The target is a DUF4376 domain-containing protein from Escherichia coli.

Target sequence: MWKKISNPQWADKDHTAVNCMVKFEHIEQAVPFTATASDTEAYGRDIYAACLRGEAGEIAEYVQPSISPEKARETQNRRDQRLA

Starting minibinder: NKEKEEKLLKKLIAKQKKIIKDLAEEYKKKSGEEQEKIEKEEKNKMKIYIELIKKLAKLKKEPEKFIKEIEELNKKLRPPYFSSNEIKNYLLQ

Backbone model:
């Protein structure tokens, strides 16, 4: 189903999902994928297990998103518009 | 072959759409800083969704149908992350 997994990174602090790039056999380019042990498809569970075995190298630690001051202002403006 | 590529792309797109819908529901349950973290994740997942649909639209040569699908999901997000023009530019290139 898939040929290669790269750039694995934990998607959350609790280590329940792995974000990665996956080269699937039938898709020309690698695509982003979120792998979990509970994926409804067998290939999704296989990708998760392969990440845990280290087949794509070390899984990078979760990085919490940071928010720039200008983005924080923009987000607040959109929320205020909804309340108006 | 194209049939296998189409089937896999549709599965990946459906999976990504579910992730985005689940994030949108979490957004409603959170406040402040947690909402801002969810917004960043929603935007990232929308970029992935658009890229997958672009591949499928190219394969099927039906970009106009898929523009509407992206627009409908984008409208459900708060804030909506992409303009209609941005979506069209992504798919019609």
């Amino acid at each position: 189903m898939w040929k290669k997994i790269s750039n694995p990174q934990w998607a959350d602090k609790d280590h329940t999902a792995v974000n990665c790039m996956v080269k699937f056999e039938h898709i020309e380019q690698a695509v982003p994928f979120t792998a979990t042990a509970s994926d409804t498809e067998a290939y999704g569970r296989d990708i998760y297990a392969a990440c845990l075995r280290g087949e794509a190298g070390e899984i990078a630690e979760y990085v919490q998103p940071s928010i720039s001051p200008e983005k924080a202002r923009e987000t607040q403006n959109r929320r205020d518009q909804r309340l108006a | 072959n194209k049939e296998k590529e189409e089937k896999l792309l549709k599965k990946l797109i459906a999976k990504q759409k579910k992730i985005i819908k689940d994030l949108a529901e979490e957004y409603k349950k959170k406040s402040g800083e947690e909402q801002e973290k969810i917004e960043k994740e929603e935007k990232n997942k929308m970029k992935i969704y658009i890229e997958l649909i672009k591949k499928l639209a190219k394969l099927k040569k039906e970009p106009e149908k898929f523009i509407k699908e992206i627009e409908e999901l984008n409208k459900k997000l708060r804030p909506p992350y992409f303009s209609s023009n941005e979506i069209k530019n992504y798919l019609l290139q």

Every structure and outcome here is computed, and no binding was measured.

Q: Assume K15E+R78F are introduced into the binder. Is binding predicted to drop?

A: Yes, it is predicted to drop, and no reliable pose emerges. K15, in the binder's first helix, lay against target F33 and formed a salt bridge with target D39, which glutamate would probably repel. The binder's loop residue R78 sat against the like-charged target R82. Charge reversal is the natural suspect, but neither edit is tested alone.

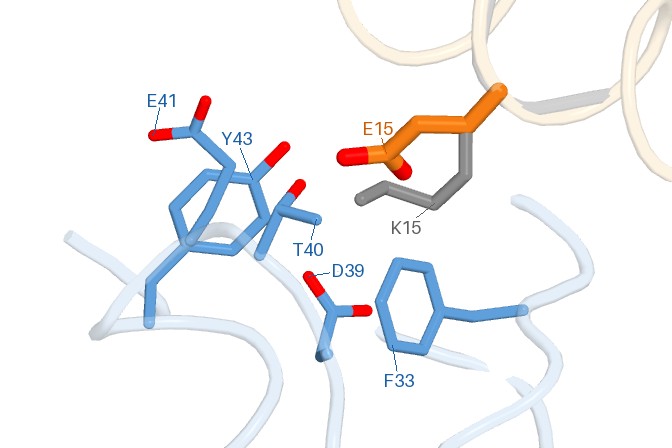
K15E, laid onto the earlier pose near target F33 and D39, with the old side chain gray, the new one orange and target residues blue. The close-ups each come from a single predicted structure, whose polar contacts are dashed; the description keeps to bonds found in a majority of the models.

Q: Might the Y81F variant be expected to bind more poorly?

A: No; binding should be similar, so the starting design stays. This binder loop position has no stable target contact with or without its hydroxyl. Elsewhere, binder K45 loses a hydrogen bond to target N19 at no evident cost.

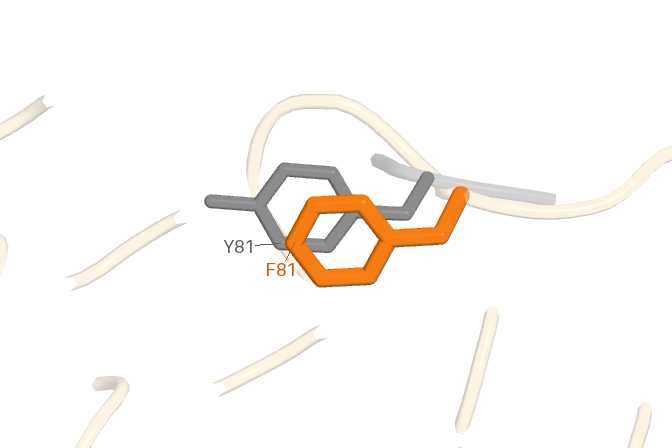
Y81F, with no target residue close enough to draw.

Q: Any predicted binding penalty from K4R+K37R?

A: None, and no bonus either, so neither is kept. In the first helix, R4 still rests on target H26 and adds a hydrogen bond to it. In the second, K37 lay against target Q64 and P65, whereas R37 only grazes target Y62 and P65. The changes may cancel, or both may matter little.

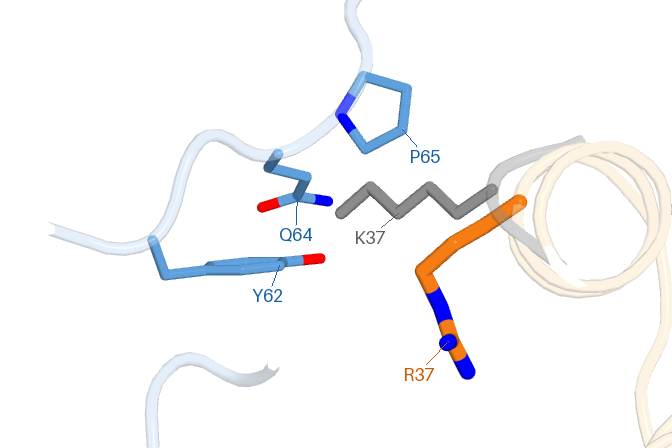
K37R beside target Y62, Q64 and P65.

Q: Assume P79G is introduced. Is binding predicted to drop?

A: No, it is predicted to stay level, and the edit is set aside. The binder's loop proline leaned on target R78, while glycine makes no lasting contact. That touch appears dispensable.

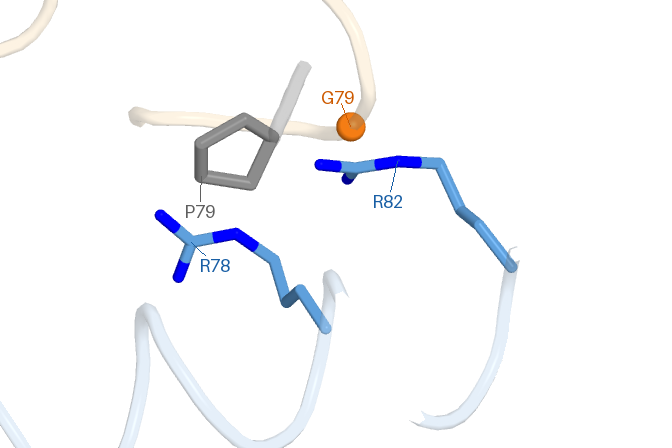
P79G near target R78 and R82.

Q: Might the K15R variant be expected to bind more poorly?

A: No; it should bind better, and it becomes the best design so far. Arginine keeps lysine's contact with target F33 and salt bridge to target D39, while also reaching target Y43 and hydrogen bonding to the backbone of target T34. Its broad, flat guanidinium group plausibly suits a site mixing aromatic rings with an acid. Binder L12 trades target F33 for Y43, while binder E36 loses touch with target I67 and binder K45 loses its bond to target N19.

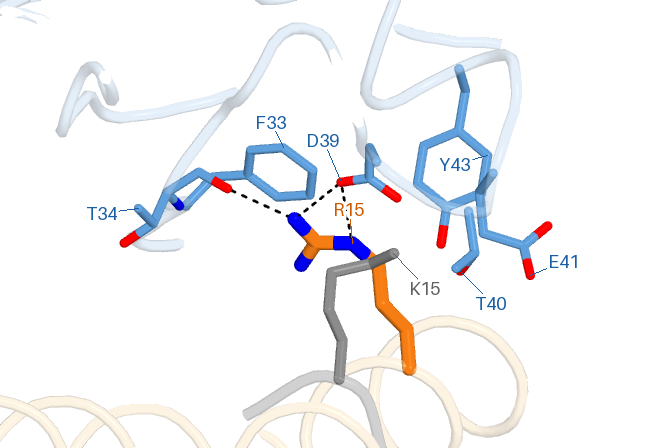
K15R among target F33, T34, D39 and Y43.

Q: Any predicted binding penalty from L12W+E51W?

A: Yes, a large one, with no dependable pose. Binder L12 nestled against target F24 and Y43, and E51, in the second helix, against target P32. Tryptophan may be too bulky for either spot, though the pair cannot show which.

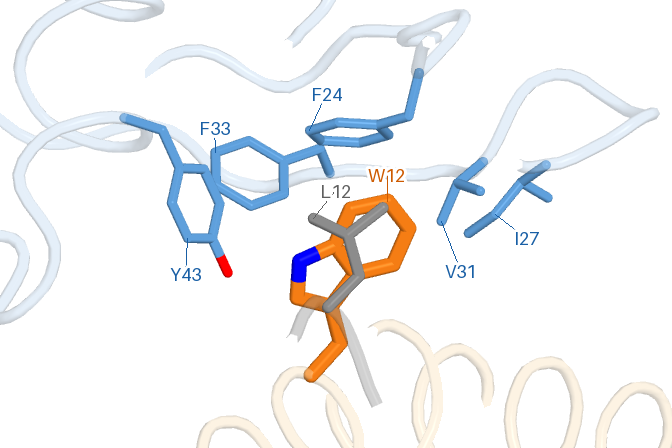
L12W near target F24, F33 and Y43.

Q: Assume K45Q+P80V are introduced. Is binding predicted to drop?

A: No, it is predicted to rise sharply, and both edits are carried forward. In the binder's second helix, K45 had come to barely brush target T34, whereas Q45 hydrogen bonds to it. A neutral amide can donate or accept a bond with a threonine hydroxyl, which may explain the gain. Loop position 80 has no stable target contact either way, but replacing proline could alter the binder's backbone, so the credit stays shared.

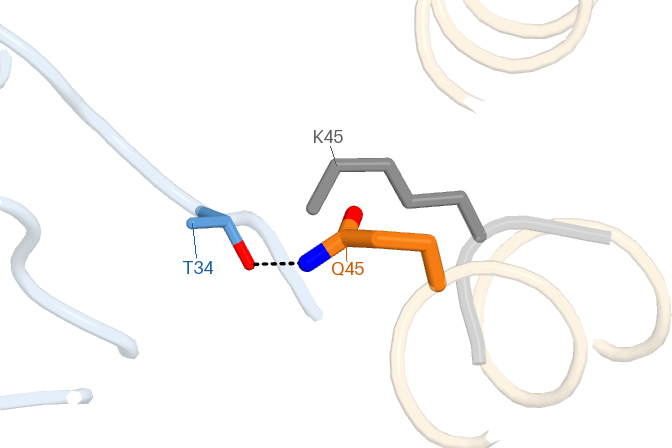
K45Q beside target T34.

Q: Might the E5R+S31Y variant be expected to bind more poorly?

A: Yes, much poorer binding is expected, and the pose becomes uncertain. E5, in the first helix, lay against target H26 and I27, and arginine reverses its charge. Binder S31, in a loop, had no stable target contact. This points tentatively to position 5.

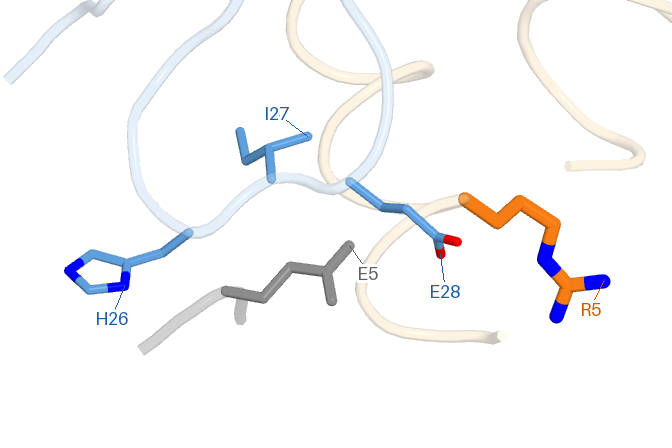
E5R, laid onto the earlier pose near target H26, I27 and E28.

Q: Any predicted binding penalty from E42Q+N44Q?

A: None; a bonus is predicted, and this becomes the best design so far. Both sit in the second helix. Position 42 stays clear of the target, while position 44 goes from grazing target N19 and T34 to grazing only N19. Binder I48 gains contact with target F33, and binder E39 loses its salt bridge to target R79. The helix may settle differently, but the edited residues' own contacts do not explain the gain.

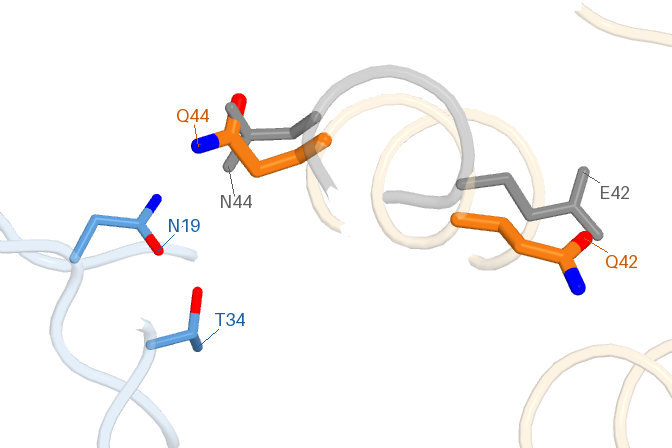
N44Q and E42Q, with target N19 and T34.

Q: Assume K11R+Q45Y are introduced. Is binding predicted to drop?

A: Yes, it is predicted to drop steeply. In the first helix, K11 touched target M1, while R11 forms a salt bridge with target E41. Y45 rests on target T34 without glutamine's hydrogen bond. The pose shifts, and binder I48 loses target F33. Binder L12 gains that contact, and binder Q16 and Q44 bond to target T34 and N19 respectively. Added contacts evidently need not compensate for a disturbed fit.

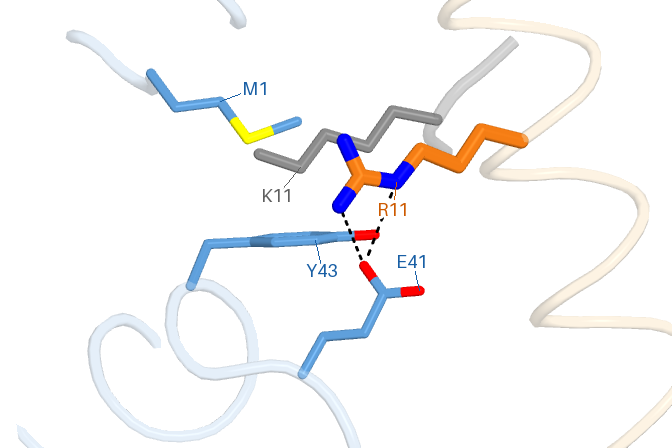
K11R near target M1, E41 and Y43.

Q: Might the K4T+R15H variant be expected to bind more poorly?

A: Yes, far poorer binding is expected, in a different pose. Binder T4 lacks lysine's contact with target H26. Binder H15 touches target P32, giving up arginine's contacts with target F33, E41 and Y43, its bond to the T34 backbone and its salt bridge to D39. Histidine is shorter and mostly uncharged, making it the likelier cause.

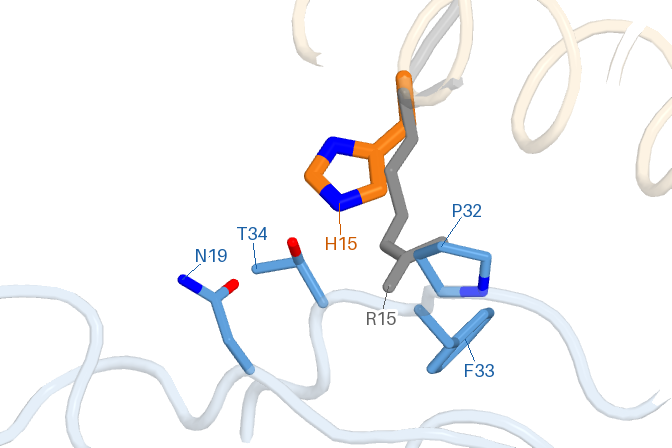
R15H near target P32, F33 and T34, with the old binder laid onto the new pose.

Q: Any predicted binding penalty from E5I+L12M?

A: Yes, a heavy one, and no trustworthy pose remains. Isoleucine removes the binder's acid beside target H26 and I27, while methionine puts a longer, more flexible chain where leucine met target F24 and Y43. Either could be responsible.

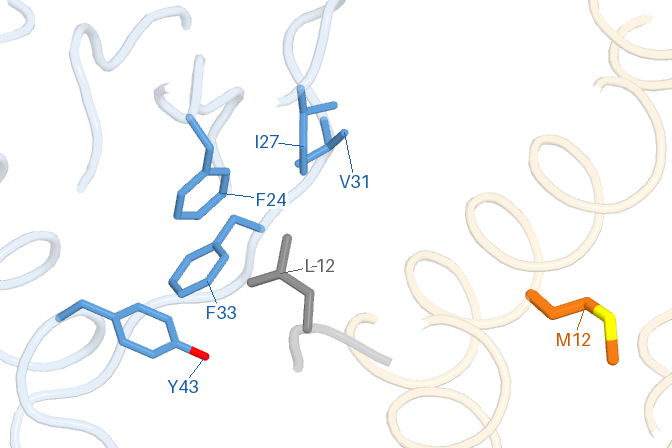
L12M, laid onto the earlier pose near target F24, F33 and Y43.

Q: Assume E5L is introduced. Is binding predicted to drop?

A: Yes, it is predicted to fall sharply, again without a reliable pose. This edit isolates binder position 5. The variants with arginine, isoleucine and leucine all fare badly, suggesting that glutamate offers more than a surface against target H26 and I27. Its charge may favor the histidine or stabilize the binder's lysine-rich helix, but the contacts do not settle this.

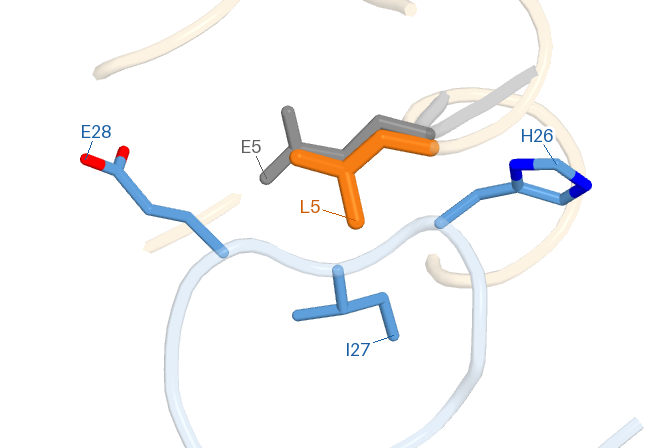
E5L, laid onto the earlier pose near target H26, I27 and E28.

Q: Might the I70V+Y81F variant be expected to bind more poorly?

A: No; binding should be similar despite a shifted pose, and neither edit is kept. Binder positions 70, in the third helix, and 81 have no stable target contact before or after these conservative swaps.

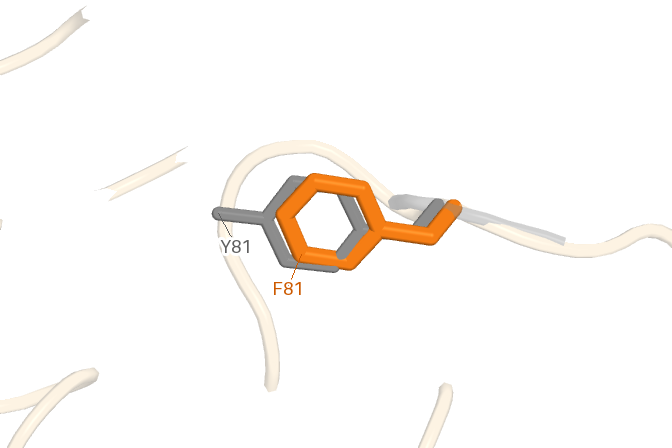
Y81F, with no target residue within drawing range.

Q: Any predicted binding penalty from L8H+K11W?

A: Yes, a severe one. In the first helix, H8 retains leucine's neighbors, target M1, F24 and I27, but a polar ring probably suits that greasy patch less well. W11 loses lysine's contact with target M1. Binder I48 loses target F33, and binder E5 bonds to the backbone of target E28 while nearing its like charge. Neither edit can be blamed alone.

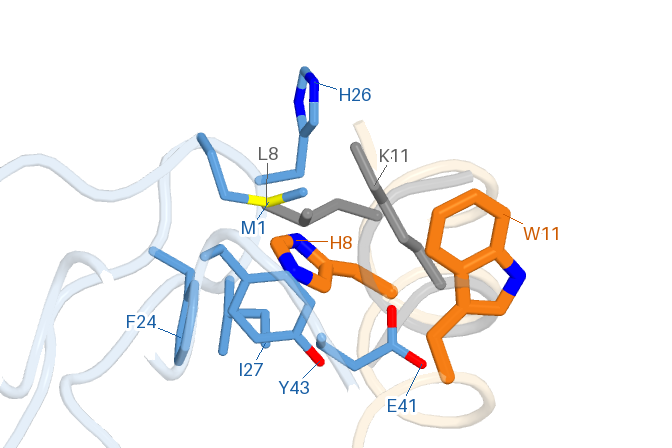
L8H and K11W near target M1, F24, I27 and E41.

Q: Assume K4T+E51V are introduced. Is binding predicted to drop?

A: No, it is predicted to stay level, so the best design so far stands. The pose shifts, yet binder T4 still touches target H26, and binder V51 still touches target P32. Both positions seem to tolerate smaller side chains, which strengthens the case against R15H in the earlier pairing.

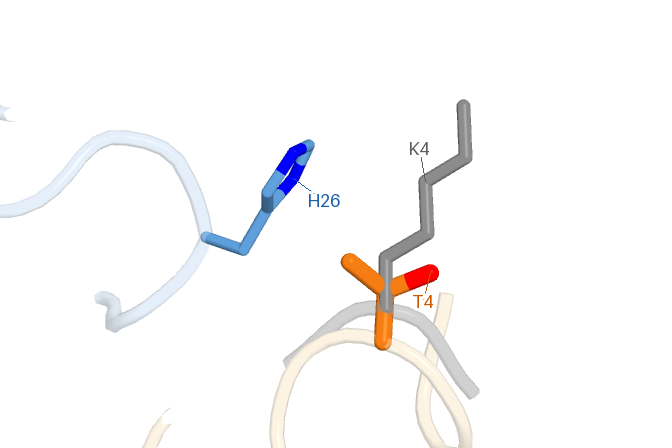
K4T beside target H26.

Q: Might the K11V+I48R variant be expected to bind more poorly?

A: Yes, much poorer binding is expected, with no credible pose. Valine shortens the binder side chain that reached target M1. Arginine puts a charge where I48, in the second helix, lay against the nonpolar target P32 and F33. That mismatch is plausible but is not isolated.

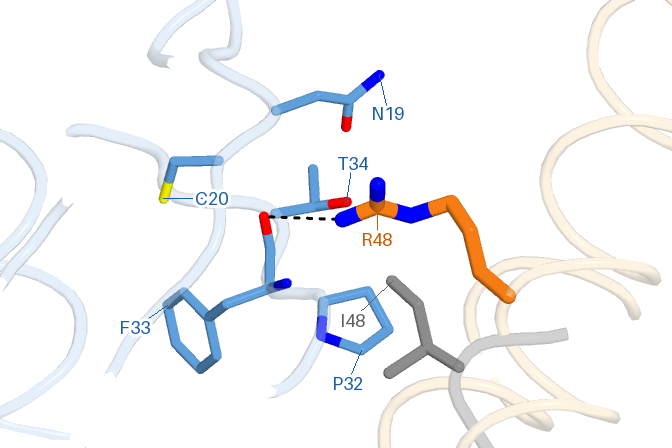
I48R near target P32, F33 and T34.

The best design overall carries K15R+E42Q+N44Q+K45Q+P80V and is predicted to bind far better than the start, with a confidently modelled interface.

Final sequence: NKEKEEKLLKKLIARQKKIIKDLAEEYKKKSGEEQEKIEKEQKQQMKIYIELIKKLAKLKKEPEKFIKEIEELNKKLRPVYFSSNEIKNYLLQ

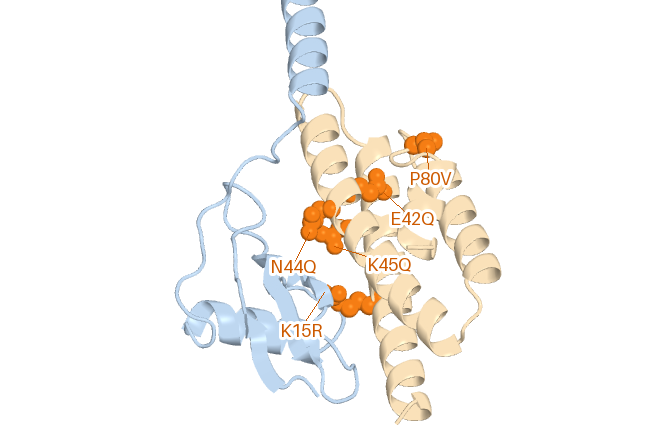
The final complex, with the target pale blue, the binder pale orange and side chains that differ from the start as orange spheres.

Q: What does this target want from a binder?

A: The predictions favor aliphatic side chains on its nonpolar surface: binder L8, L9 and L12 against the patch formed by target M1, F24, I27 and Y43, and binder I48 and L52 against target V31, P32 and F33. Around these, they favor arginine at binder position 15, bridging target D39, the T34 backbone and the aromatic rings, and glutamate at position 5, beside target H26 and I27. Glutamine at 45, bonding to target T34, is also favored, though it arrives together with V80, just as Q42 and Q44 arrive as a pair. Binder K37 and K55 add polar links to target D14 and Q29.

Binder positions 4, 51, 70, 79 and 81 appear to tolerate modest changes. The clearest thing to avoid is replacing E5. Paired edits also caution against an acid or histidine at 15, polar or charged residues at 8 and 48, tyrosine at 45, and replacing K11 or L12.